# Designing a minibinder for a Hanstruepera lipocalin-like protein

The target is a lipocalin-like domain-containing protein from Hanstruepera, or possibly one domain of it.

Target sequence: MKVLLSLFFTFVVISAYSQNIAIEGTYEFKLATSNAVIEDILILNADGTFTFHEYDKHEGGVPPERNTFGKGKWKLENQIVTFLVSESDIVEKYTLDFNNSKARFIVKSPRDKSDKVVPTSLKFFKSDVFWIVKRNFIKK

Starting binder sequence: QEKSEDDQLIYIYWKIRNYGDGSASKEDMDKAYSMAKKLAENAKDPEIKEMAKDYVEILEELKKQ

Computed backbone of the complex, before any changes:
């Protein structure tokens, strides 16, 4: 009797812990060469807000350096993150309108016992910010 | 002078962004598309190859307008 209760309680705790760690945090895309840098930071906050920052630098570019920002809210349903951006979120430097953008939340299943490496990531598959589509953001 | 696969990928991305802000010419976009297709077929780095395939899809969608 006691052993069965203990095993059940342990299983529930493990499941809850895995869910809480999985999505919130900082996600990154980086590409750097001798002539150019692209660095994207996407932060999903626990309060349901997000921020996005892209720094890019390109030798001979016009402009040669650029910082681009977005913010708003996010929600997760069925491994899909939907971004929500209102008019009040488009303000000052925050010019990117990610409203109704969608990314797939990619994680290695806790039941997958293989040696396969599956980095936790967000991969965009829908956005009016068309250059973000297909971009994969690796959780730091 | 041959550009690395990384440099080619960033050039393509830069032209996609220039299209979004209205500063890319048709010639820029045609060159970017040609480079993306070649990179998607021939890139040695598998991550770059996959990203180039994604850019081909984006550029094909942009051509439909």
């Amino acid at each position: 009797m006691k052993v069965l209760l203990s095993l059940f309680f342990t299983f529930v705790v493990i499941s809850a812990y895995s869910q809480n760690i999985a999505i919130e945090g900082t996600y990154e895309f980086k590409l750097a060469t001798s002539n150019a840098v692209i660095e994207d930071i996407l932060i999903l906050n626990a309060d349901g807000t997000f921020t996005f920052h892209e720094y890019d630098k390109h030798e001979g570019g016009v402009p040669p350096e650029r910082n681009t920002f977005g913010k708003g809210k996010w929600k997760l349903e069925n491994q899909i993150v939907t971004f929500l951006v209102s008019e009040s979120d488009i303000v000052e430097k925050y010019t990117l309108d990610f409203n109704n953008s969608k990314a797939r939340f990619i994680v290695k299943s806790p039941r997958d016992k293989s040696d396969k490496v599956v980095p936790t990531s967000l991969k965009f598959f829908k956005s009016d910010v068309f250059w973000i589509v297909k971009r994969n953001f690796i959780k730091k | 002078q041959e550009k690395s696969e990384d440099d080619q990928l960033i050039y393509i991305y830069w032209k996609i962004r220039n299209y979004g802000d209205g500063s890319a010419s048709k010639e820029d976009m045609d060159k970017a598309y040609s480079m993306a297709k070649k990179l998607a077929e021939n890139a040695k780095d598998p991550e770059i190859k996959e990203m180039a395939k994604d850019y081909v899809e984006i550029l094909e969608e942009l051509k439909k307008q």

Every structure and binding effect here is a computer prediction, not a measurement.

## The middle of helix 1

Trial 1: What does Y13S+I16G+E57R do to the starting binder?

Prediction: It ranks about the same, so the starting binder remains the parent sequence. In a shifted pose, S13 rests on target F130 and W131 without tyrosine's hydrogen bonds to target E54 and R135. G16 only grazes target F130, and R57 loses the salt bridge to target K134. New packing by binder I10 and W14 may compensate.

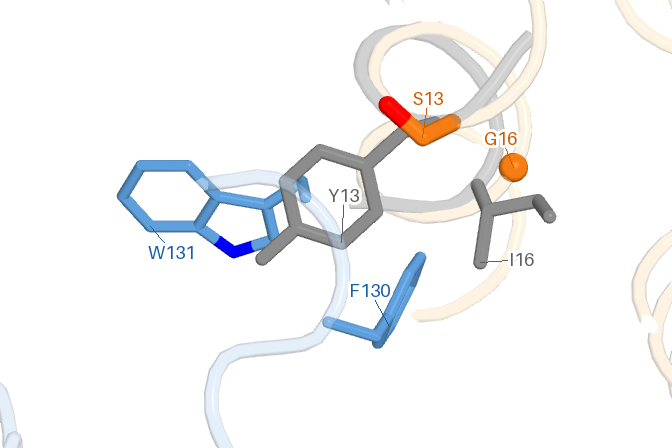
Y13S and I16G near target F130 and W131, with the old binder overlaid on the new pose; old side chains are gray, new ones orange and target residues blue. The close-ups each come from a single predicted structure, whose polar contacts are dashed; some don't hold up in repeat predictions, and the text doesn't count them.

Trial 2: How does W14R fare?

Prediction: Binding is predicted to be stronger, and W14R is carried forward. Tryptophan lay against target D56, H58 and G61. Arginine keeps the first two and takes over binder R17's salt bridge to D56, despite nearing the positive target R66. This polar patch probably prefers a polar side chain.

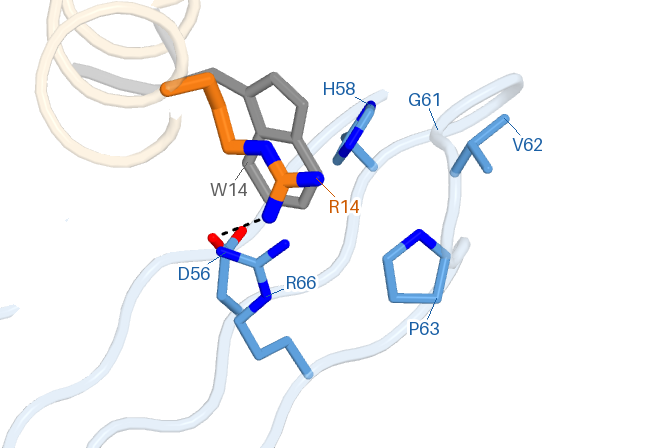
W14R with target D56, H58, G61 and R66.

Trial 3: What follows from R17F+D21A+Y55W?

Prediction: The variant ranks lower and is dropped. It has no reliable pose, so its contacts are unknown. The mutations remove the groups behind salt bridges from R17 to target E54 and D21 to target R66, and a hydrogen bond from Y55 to target R135. None can be blamed individually.

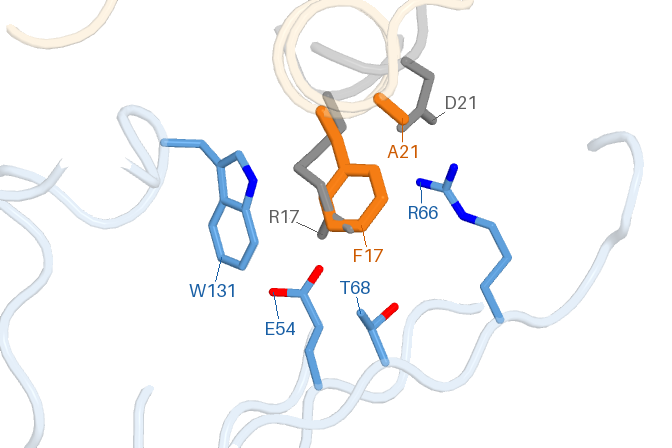
R17F and D21A with target E54, R66, T68 and W131.

Trial 4: What happens with Y13E?

Prediction: Predicted binding is weaker, so the parent sequence stands. Glutamate forms a salt bridge with target R135 and touches target F29 and L31, but gives up tyrosine's contacts with target I38, E54 and W131. A charge may be costly in this partly hydrophobic spot.

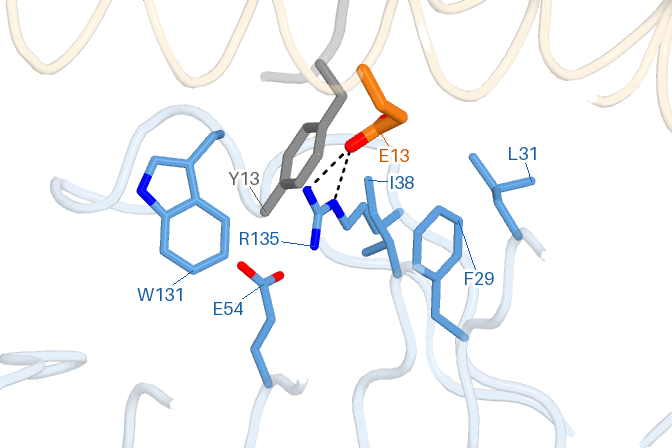
Y13E with target F29, L31, I38, E54, W131 and R135.

## Around target F130 and K134

Trial 5: Does D54M, on helix 3, change the ranking?

Prediction: The rank holds roughly steady, and D54M is not kept. Aspartate lay against target K134, whereas methionine meets target V133. Helix 1 gains contacts, but binder E57 loses its salt bridge to target K134, perhaps an even trade.

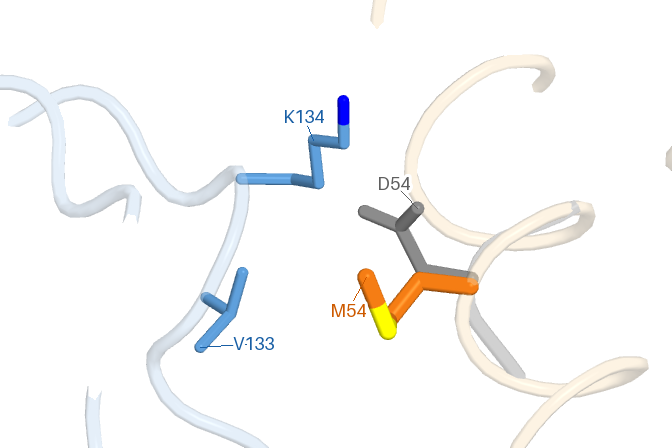
D54M near target V133 and K134, with the old binder overlaid on the new pose.

Trial 6: What comes of I16W+D21E?

Prediction: The pair ranks level with the parent sequence and is set aside. W16 adds target W131 to the existing F130 contact, and E21 preserves the salt bridge to target R66. However, binder Y13 loses target W131 and binder L62 loses target F130, so the bulk may merely redistribute packing.

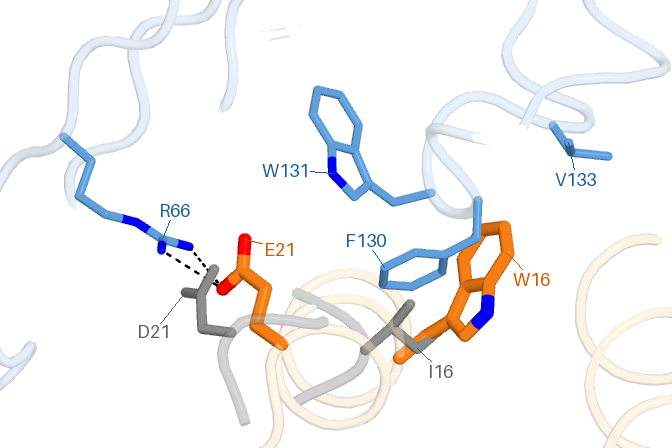
I16W and D21E with target R66, F130 and W131.

## The patch around target L31

Trial 7: What is the effect of D6M, near the start of helix 1?

Prediction: Predicted binding is much stronger, and D6M joins the parent sequence. Aspartate touched only target T33, while methionine also reaches target L31. A flexible hydrophobic chain likely covers this strand surface better than a short charged one.

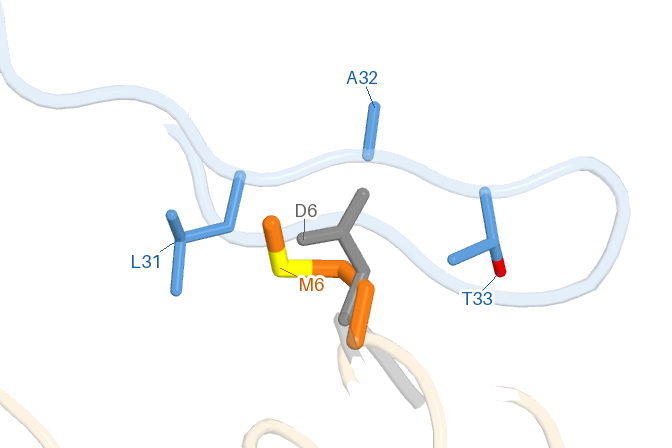
D6M with target L31, A32 and T33.

Trial 8: Where does D21E+E47Y+M51L rank?

Prediction: It ranks higher, and all three mutations are kept. E21 retains the salt bridge to target R66. On helix 3, Y47 brushes target F29, K30 and L31, where glutamate had no lasting contact, and L51 holds target F29 but releases L31. Binder L9 now meets target L31. Better hydrophobic cover may explain the gain, but no mutation is isolated.

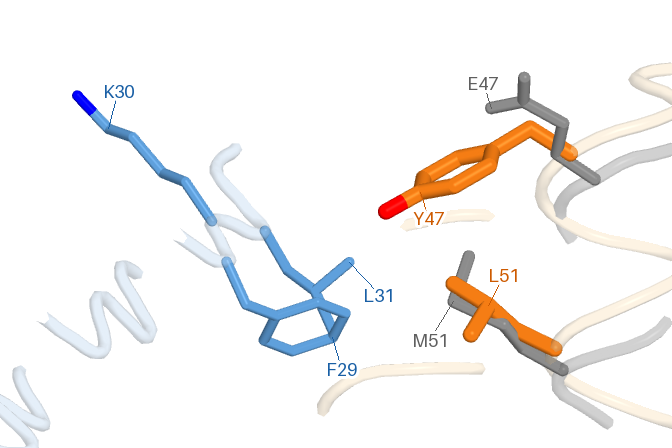
M51L and E47Y with target F29, K30 and L31.

## Helix 3 and the area around target K134

Trial 9: How does I58L compare with the parent sequence?

Prediction: It ranks lower and is not adopted. The side chain moves from target F130 to V133, while binder Y13 loses its packing against target E54 and W131. The altered branching may unsettle the fit around that tyrosine.

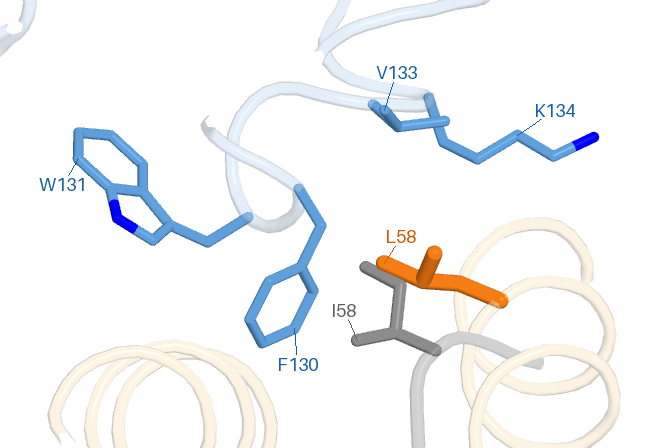
I58L with target F130, W131, V133 and K134.

Trial 10: And Y13A+I58L?

Prediction: Predicted binding is stronger, and both mutations are carried forward. A13 gives up tyrosine's packing and hydrogen bonds, only skimming target L31, I38 and R135. L58 trades target F130 for K134, which binder Y55 also meets, and binder Y47 settles on target L31. Since I58L alone ranks lower, Y13A makes the difference here, possibly by giving the helices room to seat better.

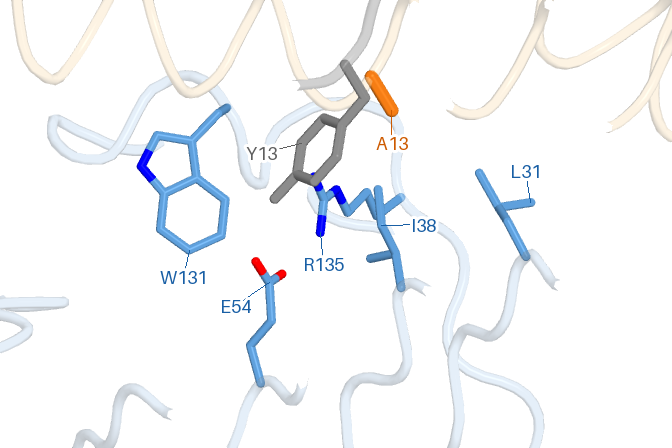
Y13A with target L31, I38, E54, W131 and R135.

Trial 11: What does D54L do?

Prediction: Predicted binding is essentially unchanged, and D54 stays. Leucine still lies against target K134 but cannot form aspartate's salt bridge to target K123. That bridge seems dispensable, though a new one from binder R17 to target D56 may offset it.

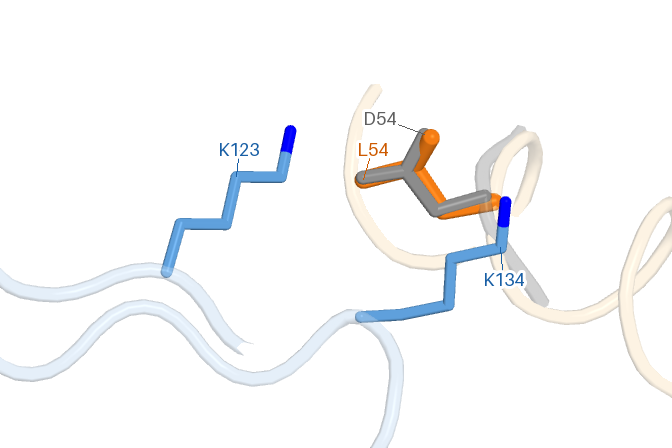
D54L with target K123 and K134.

Trial 12: How does Y55F turn out?

Prediction: The two designs rank about equally, so Y55 stays. Tyrosine rested against target K134, while phenylalanine, lacking the hydroxyl, makes no persistent target contact. The lost contact apparently contributes little.

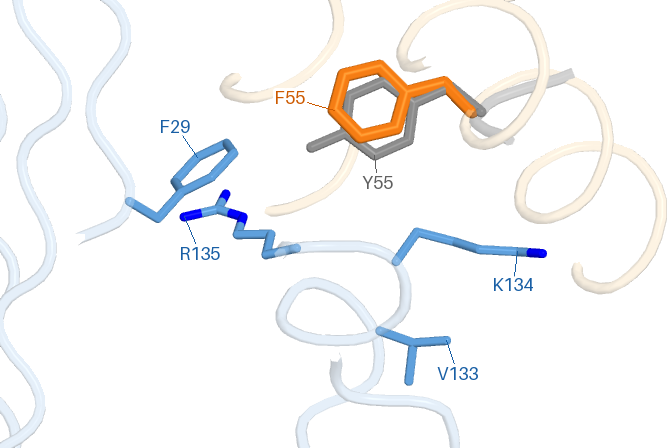
Y55F with target F29, V133, K134 and R135.

## Along helix 1 and neighboring helix 3

Trial 13: What is the result of R17A?

Prediction: The rank hardly moves, and R17 is retained. Alanine still touches target W131 but loses the salt bridge to target E54 and the hydrogen bond to target T68. It also removes a positive charge near target R66, which may balance those losses.

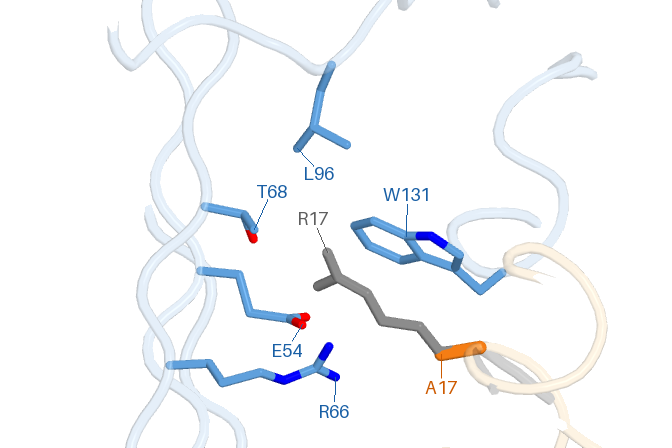
R17A with target E54, R66, T68 and W131.

Trial 14: How does A13V+L62I perform?

Prediction: It ranks far lower and is discarded. A13 lightly touched target L31, I38 and R135, and L62 lay against target F130, but the variant has no dependable pose to compare. Both new side chains branch near the backbone, which can strain helices or crowd neighbors; either could be responsible.

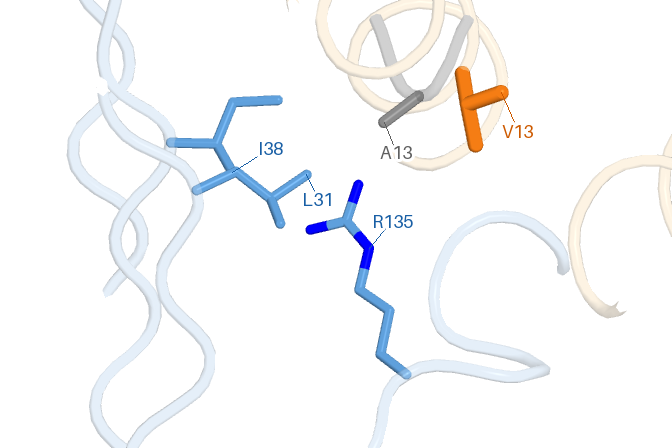
A13V near target L31, I38 and R135, with the variant overlaid on the earlier pose.

Trial 15: What about Y47F+E57Q?

Prediction: Predicted binding is similar, and the parent sequence stands. F47 covers target L31 as tyrosine did, and Q57 replaces the salt bridge to target K134 with a hydrogen bond. Neither the hydroxyl nor the charge appears essential.

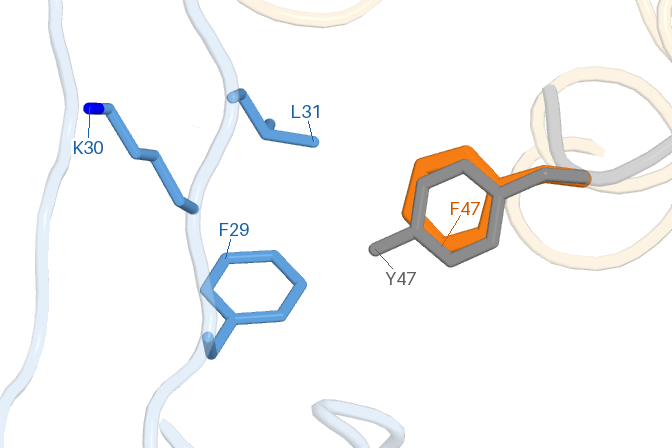
Y47F with target F29, K30 and L31.

Trial 16: Where does R14N+Y19F land?

Prediction: It ranks alongside the parent sequence and is not kept. N14 stays against target H58 but loses the salt bridge to target D56 and hydrogen bonds to H58 and the K57 backbone. F19 keeps the contact with target F130. Polarity at position 14 may matter more than charge.

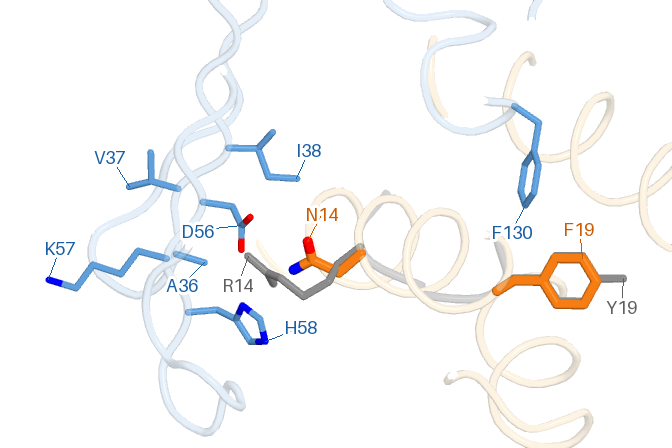
R14N and Y19F with target D56, K57, H58 and F130.

Trial 17: What does L9I bring?

Prediction: Predicted binding is much weaker, so L9 stays. Leucine lay against target L31, but isoleucine finds no stable target contact and the binder adopts a different pose. The two are isomers, so shape probably matters here beyond hydrophobicity.

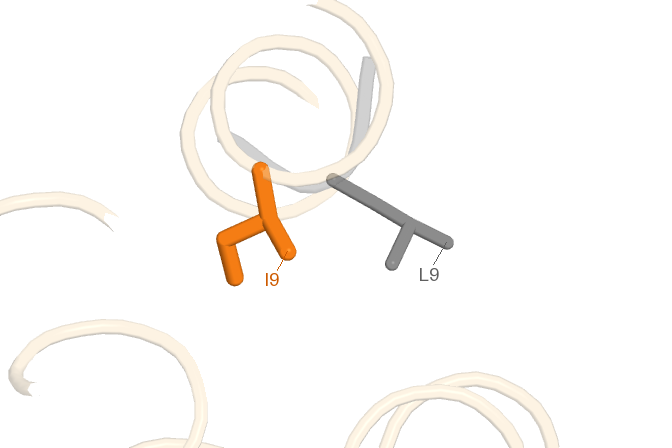
L9I, with the old binder overlaid on the new pose and no target residue near enough to draw.

Trial 18: How does A13S rank?

Prediction: There is no real difference in rank, and A13 remains. Serine grazes target L31, I38 and R135 just as alanine does, suggesting that a small side chain fits with or without a hydroxyl.

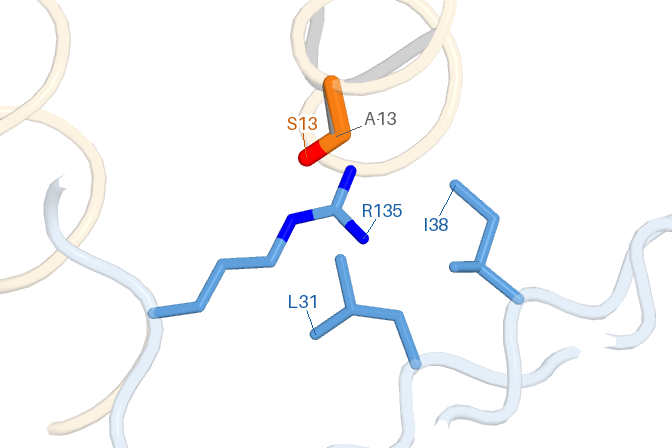
A13S with target L31, I38 and R135.

## The whole interface

The best design, from trial 10, carries D6M+Y13A+W14R+D21E+E47Y+M51L+I58L. It ranks far higher than the starting binder, and its interface is predicted with confidence.

Final binder sequence: QEKSEMDQLIYIARKIRNYGEGSASKEDMDKAYSMAKKLAENAKDPYIKELAKDYVELLEELKKQ

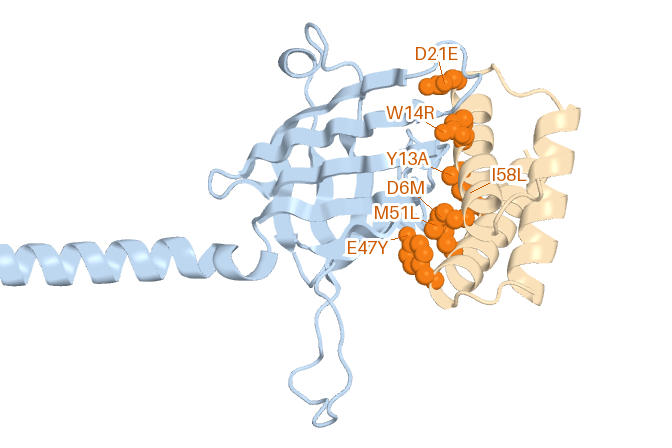
The final complex, with the target pale blue, the binder pale orange and side chains that differ from the start as orange spheres.

The predictions favor hydrophobic cover over the target's strand surface around F29, L31 and T33, supplied by binder M6, L9, I10, L51 and an aromatic ring at 47. Methionine at 6 and leucine at 9 have the clearest support. Position 13 does best small, as alanine or serine, at least alongside L58.

Binder I16, Y19 and L62 cover the target's F130 and W131 patch, while D54, Y55, E57 and L58 gather around target K134. Position 14 favors a polar side chain facing target D56 and H58, and binder E21 pairs with target R66. The salt bridges from binder positions 14, 17, 54 and 57 each appear replaceable.

The predictions argue against aspartate at 6, isoleucine at 9, glutamate at 13, and leucine at 58 while Y13 remains. They also disfavor A13V+L62I and R17F+D21A+Y55W, though only as combinations.